Mutational analysis of a minibinder against a Rap1a immunity protein domain

The target was a Rap1a immunity protein domain-containing protein from Methylocystis echinoides.

Target sequence: MVTRRRSSLAFALATALILCSGEAFSEDVFNGNRMYNLCTTGKSNPAVKSHATTYVSGVLNTLQLVQSSKSFPKLVCLPDGVTYEQAVDIFCKYLEQNPEQRSKNSAILIVASLARAFPCPN

Starting binder sequence: MLDEILKIMKKNGVSDSQIEAFKSAWEQAADSVAADLDDDDEDFQELLTLMISMGYMMANAPMSPDIQKKIFKDLRKLLKKKLDGDDDDDQ

Predicted structure:
Amino acid sequence: MVTRRRSSLAFALATALILCSGEAFSEDVFNGNRMYNLCTTGKSNPAVKSHATTYVSGVLNTLQLVQSSKSFPKLVCLPDGVTYEQAVDIFCKYLEQNPEQRSKNSAILIVASLARAFPCPN
Amino acid sequence: MLDEILKIMKKNGVSDSQIEAFKSAWEQAADSVAADLDDDDEDFQELLTLMISMGYMMANAPMSPDIQKKIFKDLRKLLKKKLDGDDDDDQ
Repeated sequence: MVTRRRSSLAFALATALILCSGEAFSEDVFNGNRMYNLCTTGKSNPAVKSHATTYVSGVLNTLQLVQSSKSFPKLVCLPDGVTYEQAVDIFCKYLEQNPEQRSKNSAILIVASLARAFPCPN
Repeated sequence: MLDEILKIMKKNGVSDSQIEAFKSAWEQAADSVAADLDDDDEDFQELLTLMISMGYMMANAPMSPDIQKKIFKDLRKLLKKKLDGDDDDDQ
């Protein structure tokens, strides 16, 4: 009993076109797998490192605005002297050490990793 | 909240094409957040969506530091009004 996969040129081309058009706008930009890829590539590519750092800084700057609200608990308290590059290194280490979490939303992971490293005092 | 953020961006000189890209990023971020969280905290989901969208815009939209500062100043006012409200307790 043999199932023959006819890879006729027309069938292969049609399949490839469908797959390409269906994959162009993946949401993986917003999850930890995408960010982990930026973490690893950025070790040897300064433009990728800068891209990841700018994304994380935008997330953290927005968190600081949200945490300034009386109605919202302070989750992350960055000490003086902590740079965004240092924050990215902490986030990337968290992703490296927690591969089972990488499918989660990147903002959740940024907050979780930095709240562990820089908790707010009671 | 999205409409108010788009007004802030336009007021501060962000191009119409970048604004449309931000709107698309916001919609994708909202779908991602909803897929990852329980659906019972829409305010929290919207704040996460905002954080992702702002990070995406800063990483992908070349802006001067002056424009970024103005956007965050206006965003601070917006968030204070939405989160704390004018009807909250004493100030």

All structures and binding effects below were predicted by computation, and none is an experimental finding.

(1) Val33Asn was evaluated for its effect on binding, and the prediction was neutral. In the binder's second helix, Val33 had only grazed target Asn105, whereas the new amide formed a hydrogen bond to it. That bond brought no evident benefit, and the starting design remained the incumbent.

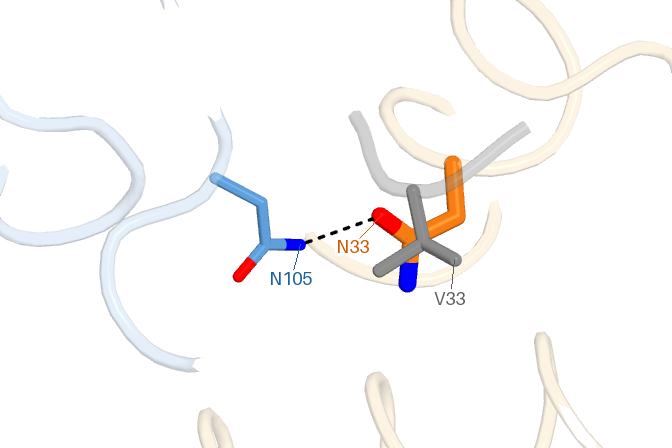
Val33Asn beside target Asn105, with the old side chain in gray, the new one in orange and target residues in blue. In every panel, a dashed line is a polar contact in that particular model; some don't hold up in repeat predictions, and the text doesn't count them.

(2) The Met58Arg substitution enhanced predicted affinity and was carried forward. Met58, in the binder's third helix, had made marginal contact with target Thr54 and Gly58. Arginine lay against both and formed a hydrogen bond to target Ser57. Its long chain and polar tip probably suited this patch of small residues and hydroxyl groups.

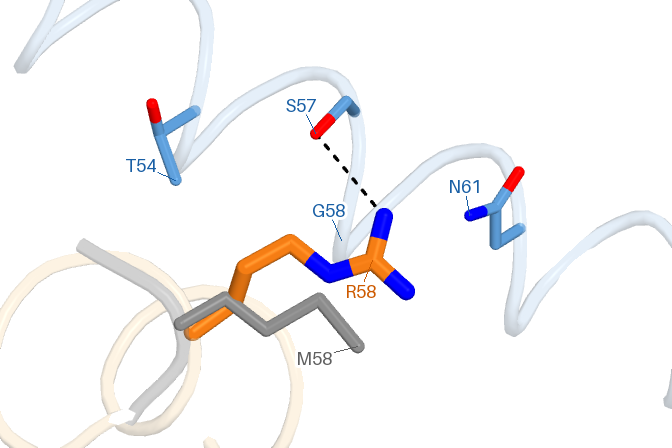
Met58Arg with target Thr54, Ser57, Gly58 and Asn61.

(3) Following Ala59Pro, predicted binding was greatly reduced, and the mutation was discarded. Ala59 of the third helix had rested against target Thr54 and Tyr55, but the proline variant could not be placed reliably. Proline lacks a backbone amide hydrogen and may have distorted the helix where it met the target.

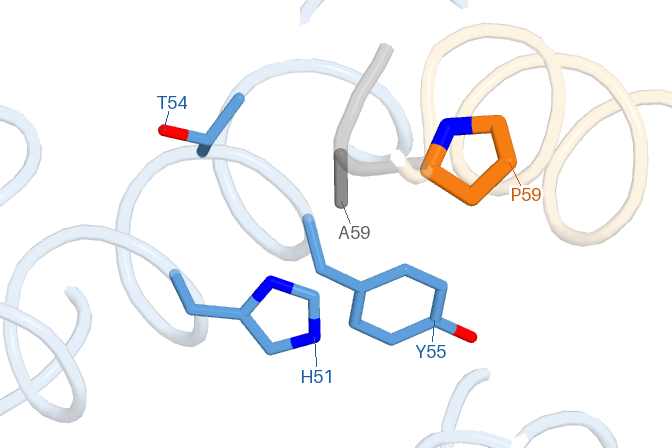
Ala59Pro laid onto the earlier design's pose, with target His51, Thr54 and Tyr55.

(4) The binder bearing Leu50His was predicted to engage the target far less tightly than the incumbent, which was retained. Leu50, also in the third helix, had packed against target Thr62, and no dependable binding mode emerged with histidine. A polar ring was probably a poor replacement for an aliphatic contact here.

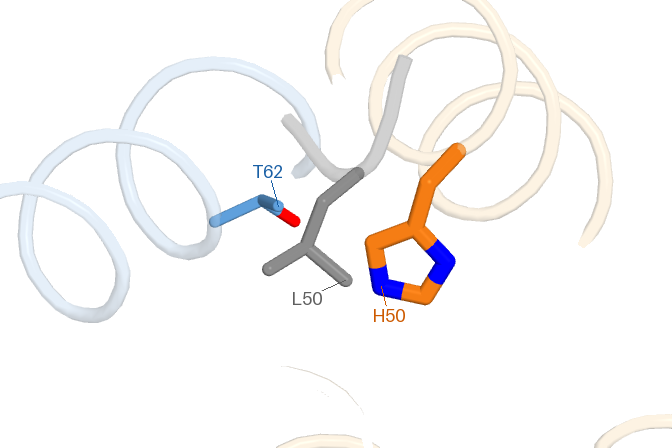
Leu50His with target Thr62.

(5) For Ser32His/Asp36Ser/Asp84Trp, the prediction was strongly unfavorable, and none of the mutations was kept. In the second helix, His32 exchanged a hydrogen bond to target Asn105 for contact with target Phe30. Ser36 only brushed target Asn105, where aspartate had bonded to its backbone and also contacted target Lys104. In the fourth helix, Asp84 had formed hydrogen bonds along target Ser69, Lys70 and Ser71; tryptophan touched both serines but bonded only to Ser69. Binder Ile52 also lost contact with target Tyr55. The combined loss of polar contacts may have been responsible, but no single mutation could be blamed.

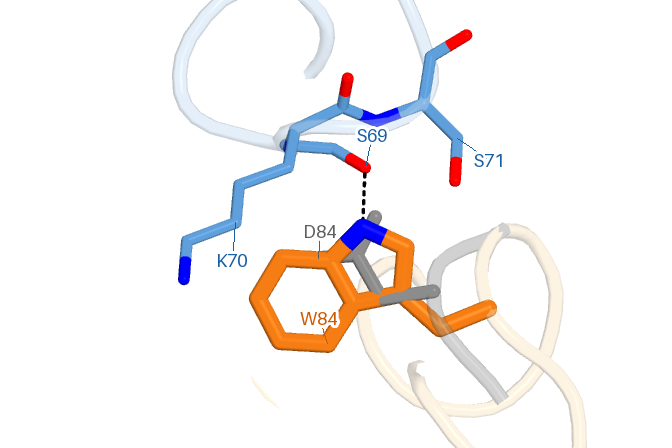
Asp84Trp with target Ser69, Lys70 and Ser71.

(6) The Asp84Gln substitution was about neutral with respect to predicted affinity and was not adopted. Glutamine kept none of the aspartate's contacts with target Ser69, Lys70 and Ser71, and binder Leu83 no longer rested on target Ser69. These hydrogen bonds therefore appeared dispensable, suggesting that their loss alone did not account for design 5.

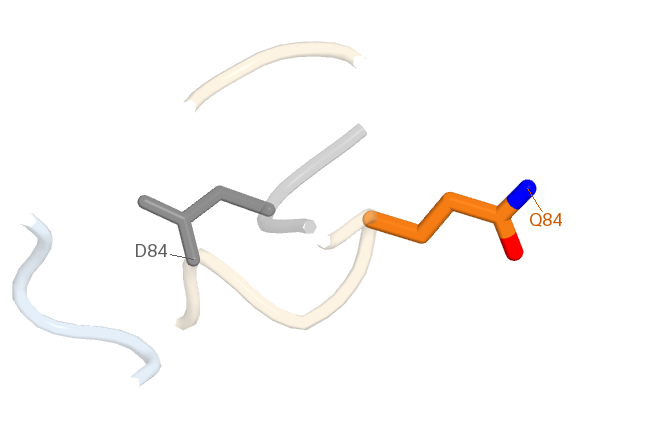
Asp84Gln with the old binder laid onto the new pose and no target residue close enough to be drawn.

(7) After Ala29Phe, modelled binding was much weaker, and the incumbent stood. Ala29 in the second helix had lightly touched target Phe30, while the variant gave no trustworthy complex. The site probably had too little room for a second aromatic ring.

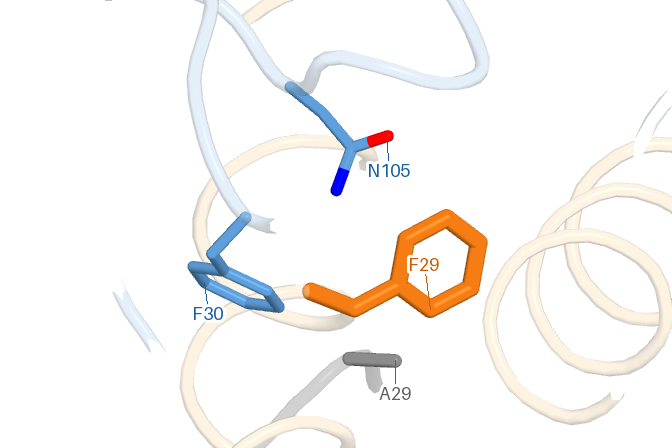
Ala29Phe with target Phe30 and Asn105.

(8) The binder bearing Ile52Ser was predicted to engage the target more tightly and became the incumbent. Ile52 of the third helix had packed against target Phe30, Tyr55 and Ala107, whereas serine only skimmed target Val29, Tyr55, Asn105 and Ala107. Elsewhere, binder Gln28, Phe44 and Arg58 gained contacts with target Asp28, Leu75 and Ser57, respectively, while binder Asp36 and Ala59 lost packing with target Asn105 and Thr54. Removing a branched side chain may have relieved crowding and let the helices settle differently.

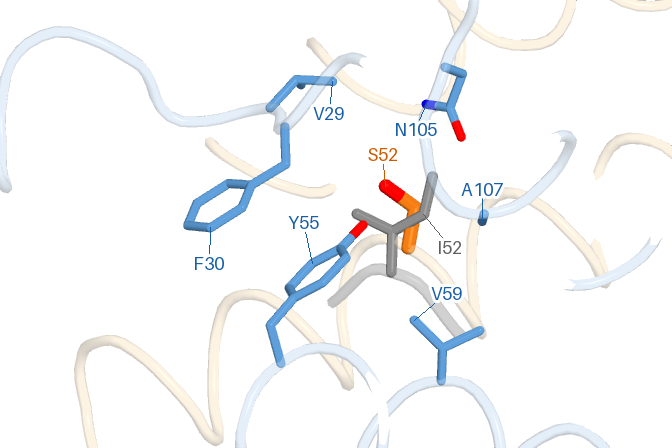
Ile52Ser with target Val29, Phe30, Tyr55, Val59, Asn105 and Ala107.

(9) Asp36Ser was evaluated alone, received a neutral prediction and was not kept. Like aspartate, serine contacted target Lys104 and bonded to the backbone of target Asn105, so a negative charge seemed unnecessary. Small shifts nearby, including a hydrogen bond from binder Ser52 to target Tyr55, brought no net gain.

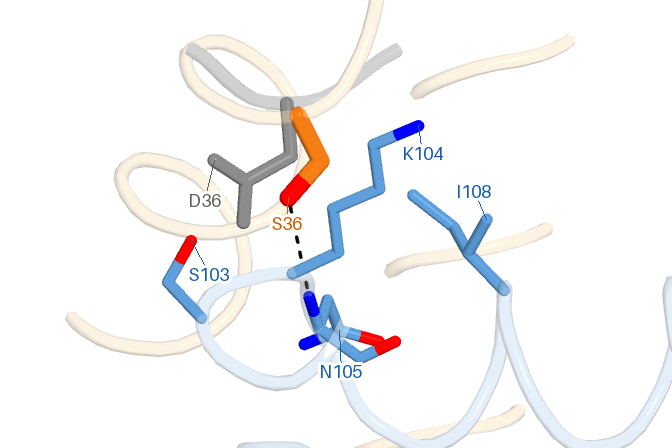
Asp36Ser with target Ser103, Lys104, Asn105 and Ile108.

(10) The Ile5Val substitution had essentially no effect on predicted affinity, leaving the incumbent in place. Neither side chain at this first-helix position made lasting contact with the target. Binder Arg58 lost its packing against target Ser57 without apparent cost.

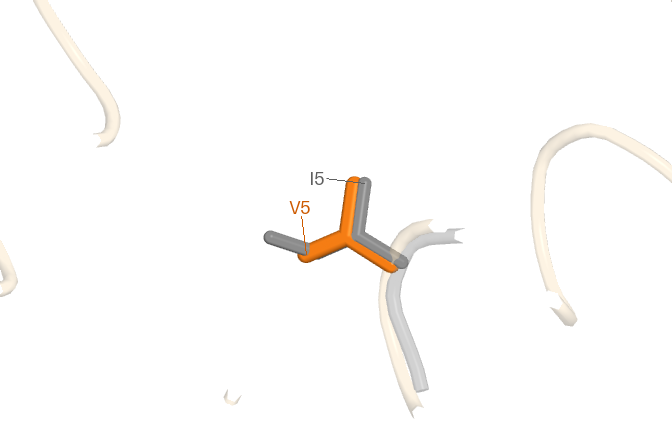
Ile5Val, with no target residue close enough to be drawn.

(11) Following Leu50Asn, computed binding fell sharply, and leucine was retained. Asparagine scarcely reached target Thr62. Despite a few new contacts elsewhere, binder Phe44 lost target Phe72 and binder Arg58 lost its hydrogen bond to target Ser57. Together with design 4, this suggested that position 50 needed a nonpolar side chain to cover the threonine.

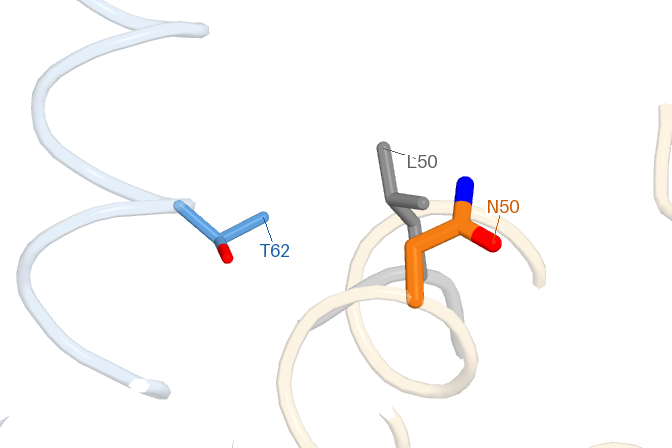
Leu50Asn with target Thr62.

(12) The binder bearing Leu48Tyr/Met51Leu/Tyr56Gln was predicted to bind about as tightly as the incumbent and did not replace it. All three sites lay in the third helix. Tyr48 extended the leucine's contact with target Ile108 to target Ala107 and Val111, and Leu51 added target Val59 to the methionine's partners, Thr62 and Leu63. Tyr56 had bonded to target Asp28 and packed against it and Phe30; glutamine bonded to the backbone of both and contacted target Val29, Phe30 and Tyr55. The wider contacts gave no advantage, although opposing effects may have cancelled.

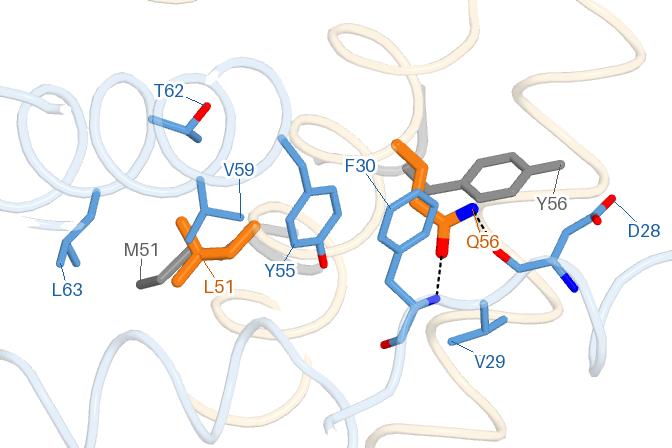
Met51Leu and Tyr56Gln with target Asp28, Val29, Phe30, Tyr55, Val59, Thr62 and Leu63.

(13) The prediction for Leu37His was unfavorable, and the mutation was dropped. From the loop between the binder's second and third helices, Leu37 had packed against target Ile108, which histidine hardly touched. The loss of this aliphatic pairing was the likely cause.

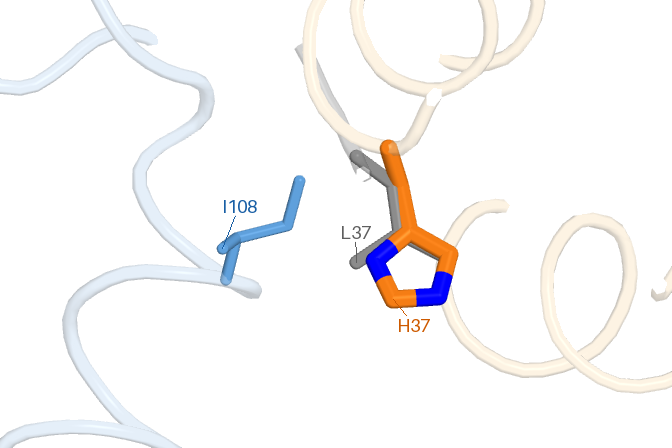
Leu37His with target Ile108.

(14) The Phe72Tyr substitution left predicted affinity about the same and was not carried forward. In the binder's fourth helix, either ring lay against target Asn61 and Leu65, and tyrosine added a hydrogen bond to target Thr62. That bond may only have repaid the cost of removing water from the hydroxyl.

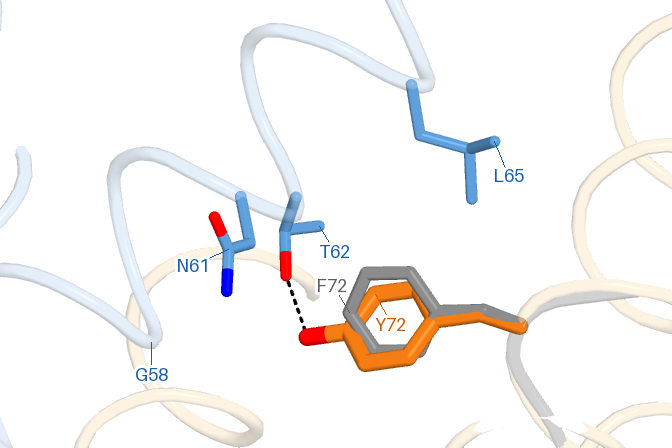
Binder Phe72Tyr with target Gly58, Asn61, Thr62 and Leu65.

(15) With Ser52Arg/Tyr56Leu/Phe72Met, predicted binding was severely reduced, and the incumbent was kept. No reliable complex was obtained. The mutations removed two aromatic side chains, one facing target Asp28 and Phe30 and the other target Asn61 and Leu65, and put a long, charged residue near target Tyr55 and Ala107. Crowding at position 52 would be consistent with design 8, but the three effects were not separated.

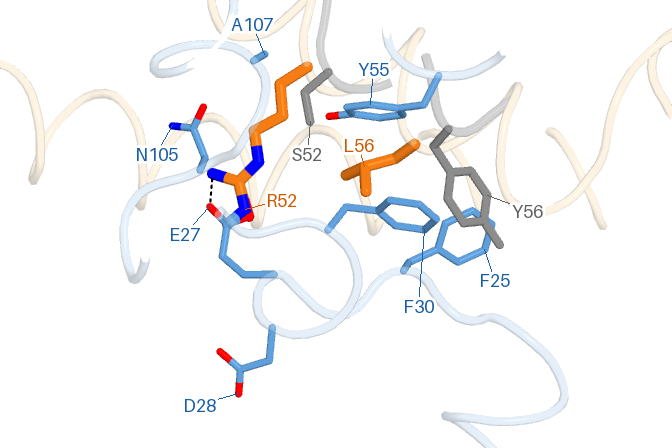
Ser52Arg and Tyr56Leu with target Phe25, Glu27, Asp28, Phe30, Tyr55, Asn105 and Ala107.

(16) The binder bearing Leu47Phe was expected to engage the target about as tightly as the incumbent, so leucine stayed. Both side chains reached from the third helix to target Val66 and Phe72. This hydrophobic patch appeared to accept either shape without rewarding the extra bulk.

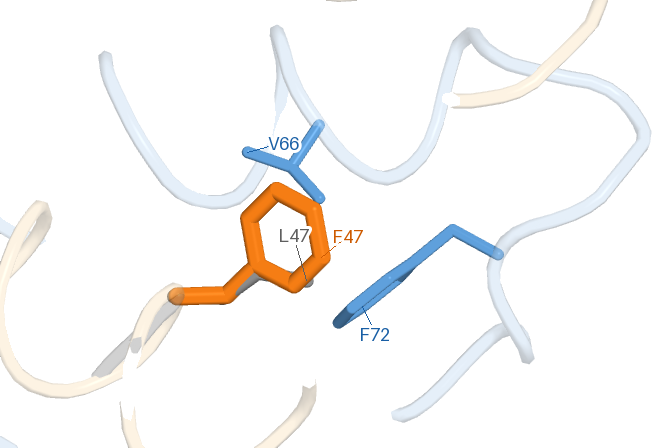
Leu47Phe with target Val66 and Phe72.

(17) Asp36Asn/Met51Ile/Gly55Leu was predicted to be highly unfavorable and was set aside. The variant had no dependable position on the target. In the incumbent, Asp36 met target Lys104 and Asn105, Met51 met target Thr62 and Leu63, and Gly55 of the third helix lay close to target Tyr55, Gly58 and Val59. Leucine may not have fitted the space left by glycine. Serine at 36 and leucine at 51 had been tolerated in other designs, but contributions from Asn36 or the beta-branched Ile51 could not be excluded.

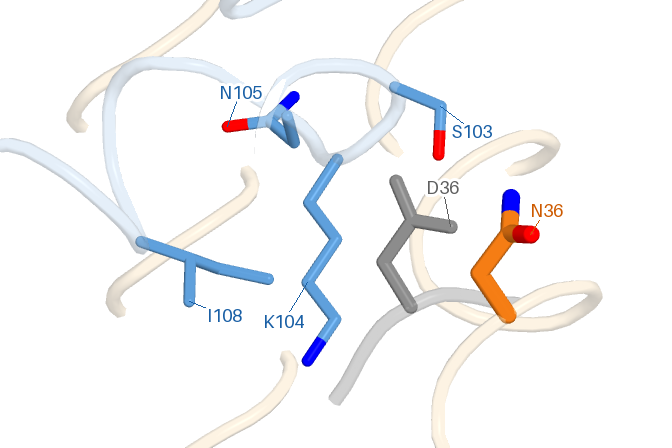
Asp36Asn laid onto the earlier design's pose, with target Ser103, Lys104, Asn105 and Ile108.

(18) The Leu79His substitution reduced predicted affinity and was rejected. Leu79 of the fourth helix had packed against target Leu65 and Val66, whereas histidine merely brushed target Phe72. Binder Phe44, Leu75 and Leu83 also lost interactions with target Phe72, Leu65 and the Ser71 backbone, respectively. The polar ring probably loosened this hydrophobic cluster, and gains along the third helix did not compensate.

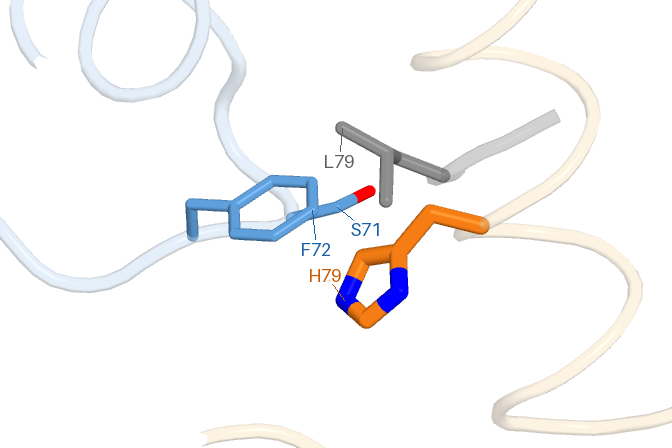
Leu79His with the old binder laid onto the new pose, showing target Ser71 and Phe72.

(19) Following Asp36Ser/Ala61His/Lys80Arg, predicted binding was enhanced, and this design became the incumbent. Ser36 preserved the contacts with target Lys104 and Asn105. Loop position 61 had no lasting target contact before or after, and Arg80 in the fourth helix just reached target Ser68, where lysine had made no stable contact. Binder Val33 gained packing against target Asn105, binder Ser52 gained a hydrogen bond to it, and binder Gln28 moved from target Asp28 to Phe30. Asp36Ser alone had been neutral, and similar shifts had occurred in neutral designs, so the contacts did not clearly explain the gain.

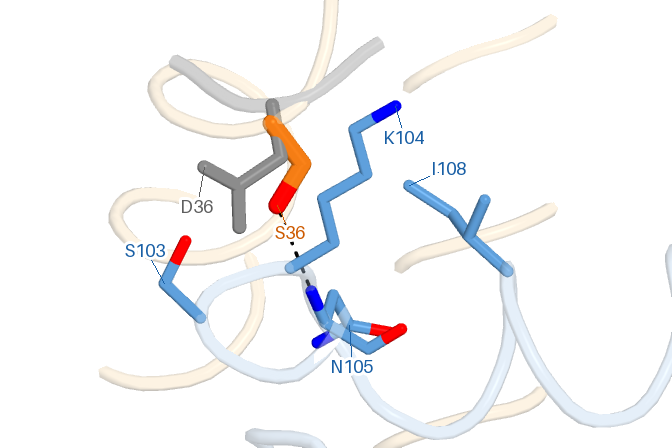
Asp36Ser with target Ser103, Lys104, Asn105 and Ile108.

The best design overall carried Asp36Ser/Ile52Ser/Met58Arg/Ala61His/Lys80Arg. It was predicted to bind far better than the starting design, with a confidently modelled interface.

Final binder sequence: MLDEILKIMKKNGVSDSQIEAFKSAWEQAADSVAASLDDDDEDFQELLTLMSSMGYMRANHPMSPDIQKKIFKDLRKLLRKKLDGDDDDDQ

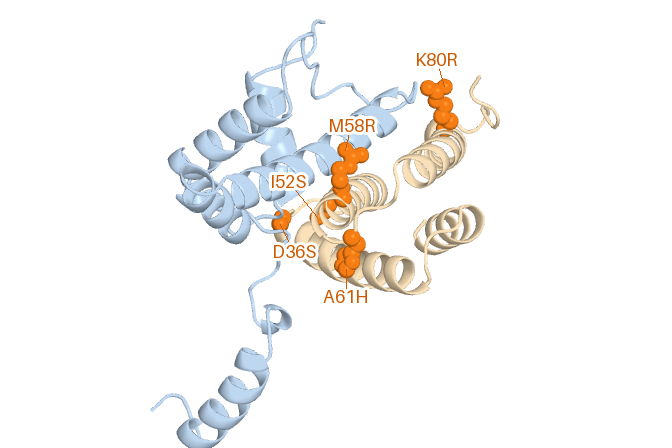
The final complex, with the target in pale blue, the binder in pale orange and side chains that differ from the start as orange spheres.

The predictions favored nonpolar side chains at binder positions 50, 79 and 37, where leucines covered target Thr62, Leu65/Val66 and Ile108, respectively. Every polar replacement tried at these sites weakened predicted binding. Binder Phe44, Leu47, Leu48, Met51, Phe72 and Leu75 extended the hydrophobic face, with phenylalanine tolerated at 47 and tyrosine at 72. Beside this face, the predictions favored arginine at binder position 58, reaching target Ser57, and serine over isoleucine at 52, near target Asn105. Either serine or aspartate served at binder position 36.

The predictions disfavored a bulky ring at binder position 29 and proline at 59. Large residues at 52 and 55 were also suspect, though arginine and leucine were tested there only in combinations. Adding hydrogen bonds at binder positions 33 and 72, or removing them at 84, made little computed difference, so close fit and intact hydrophobic packing appeared to matter more than additional polar contacts.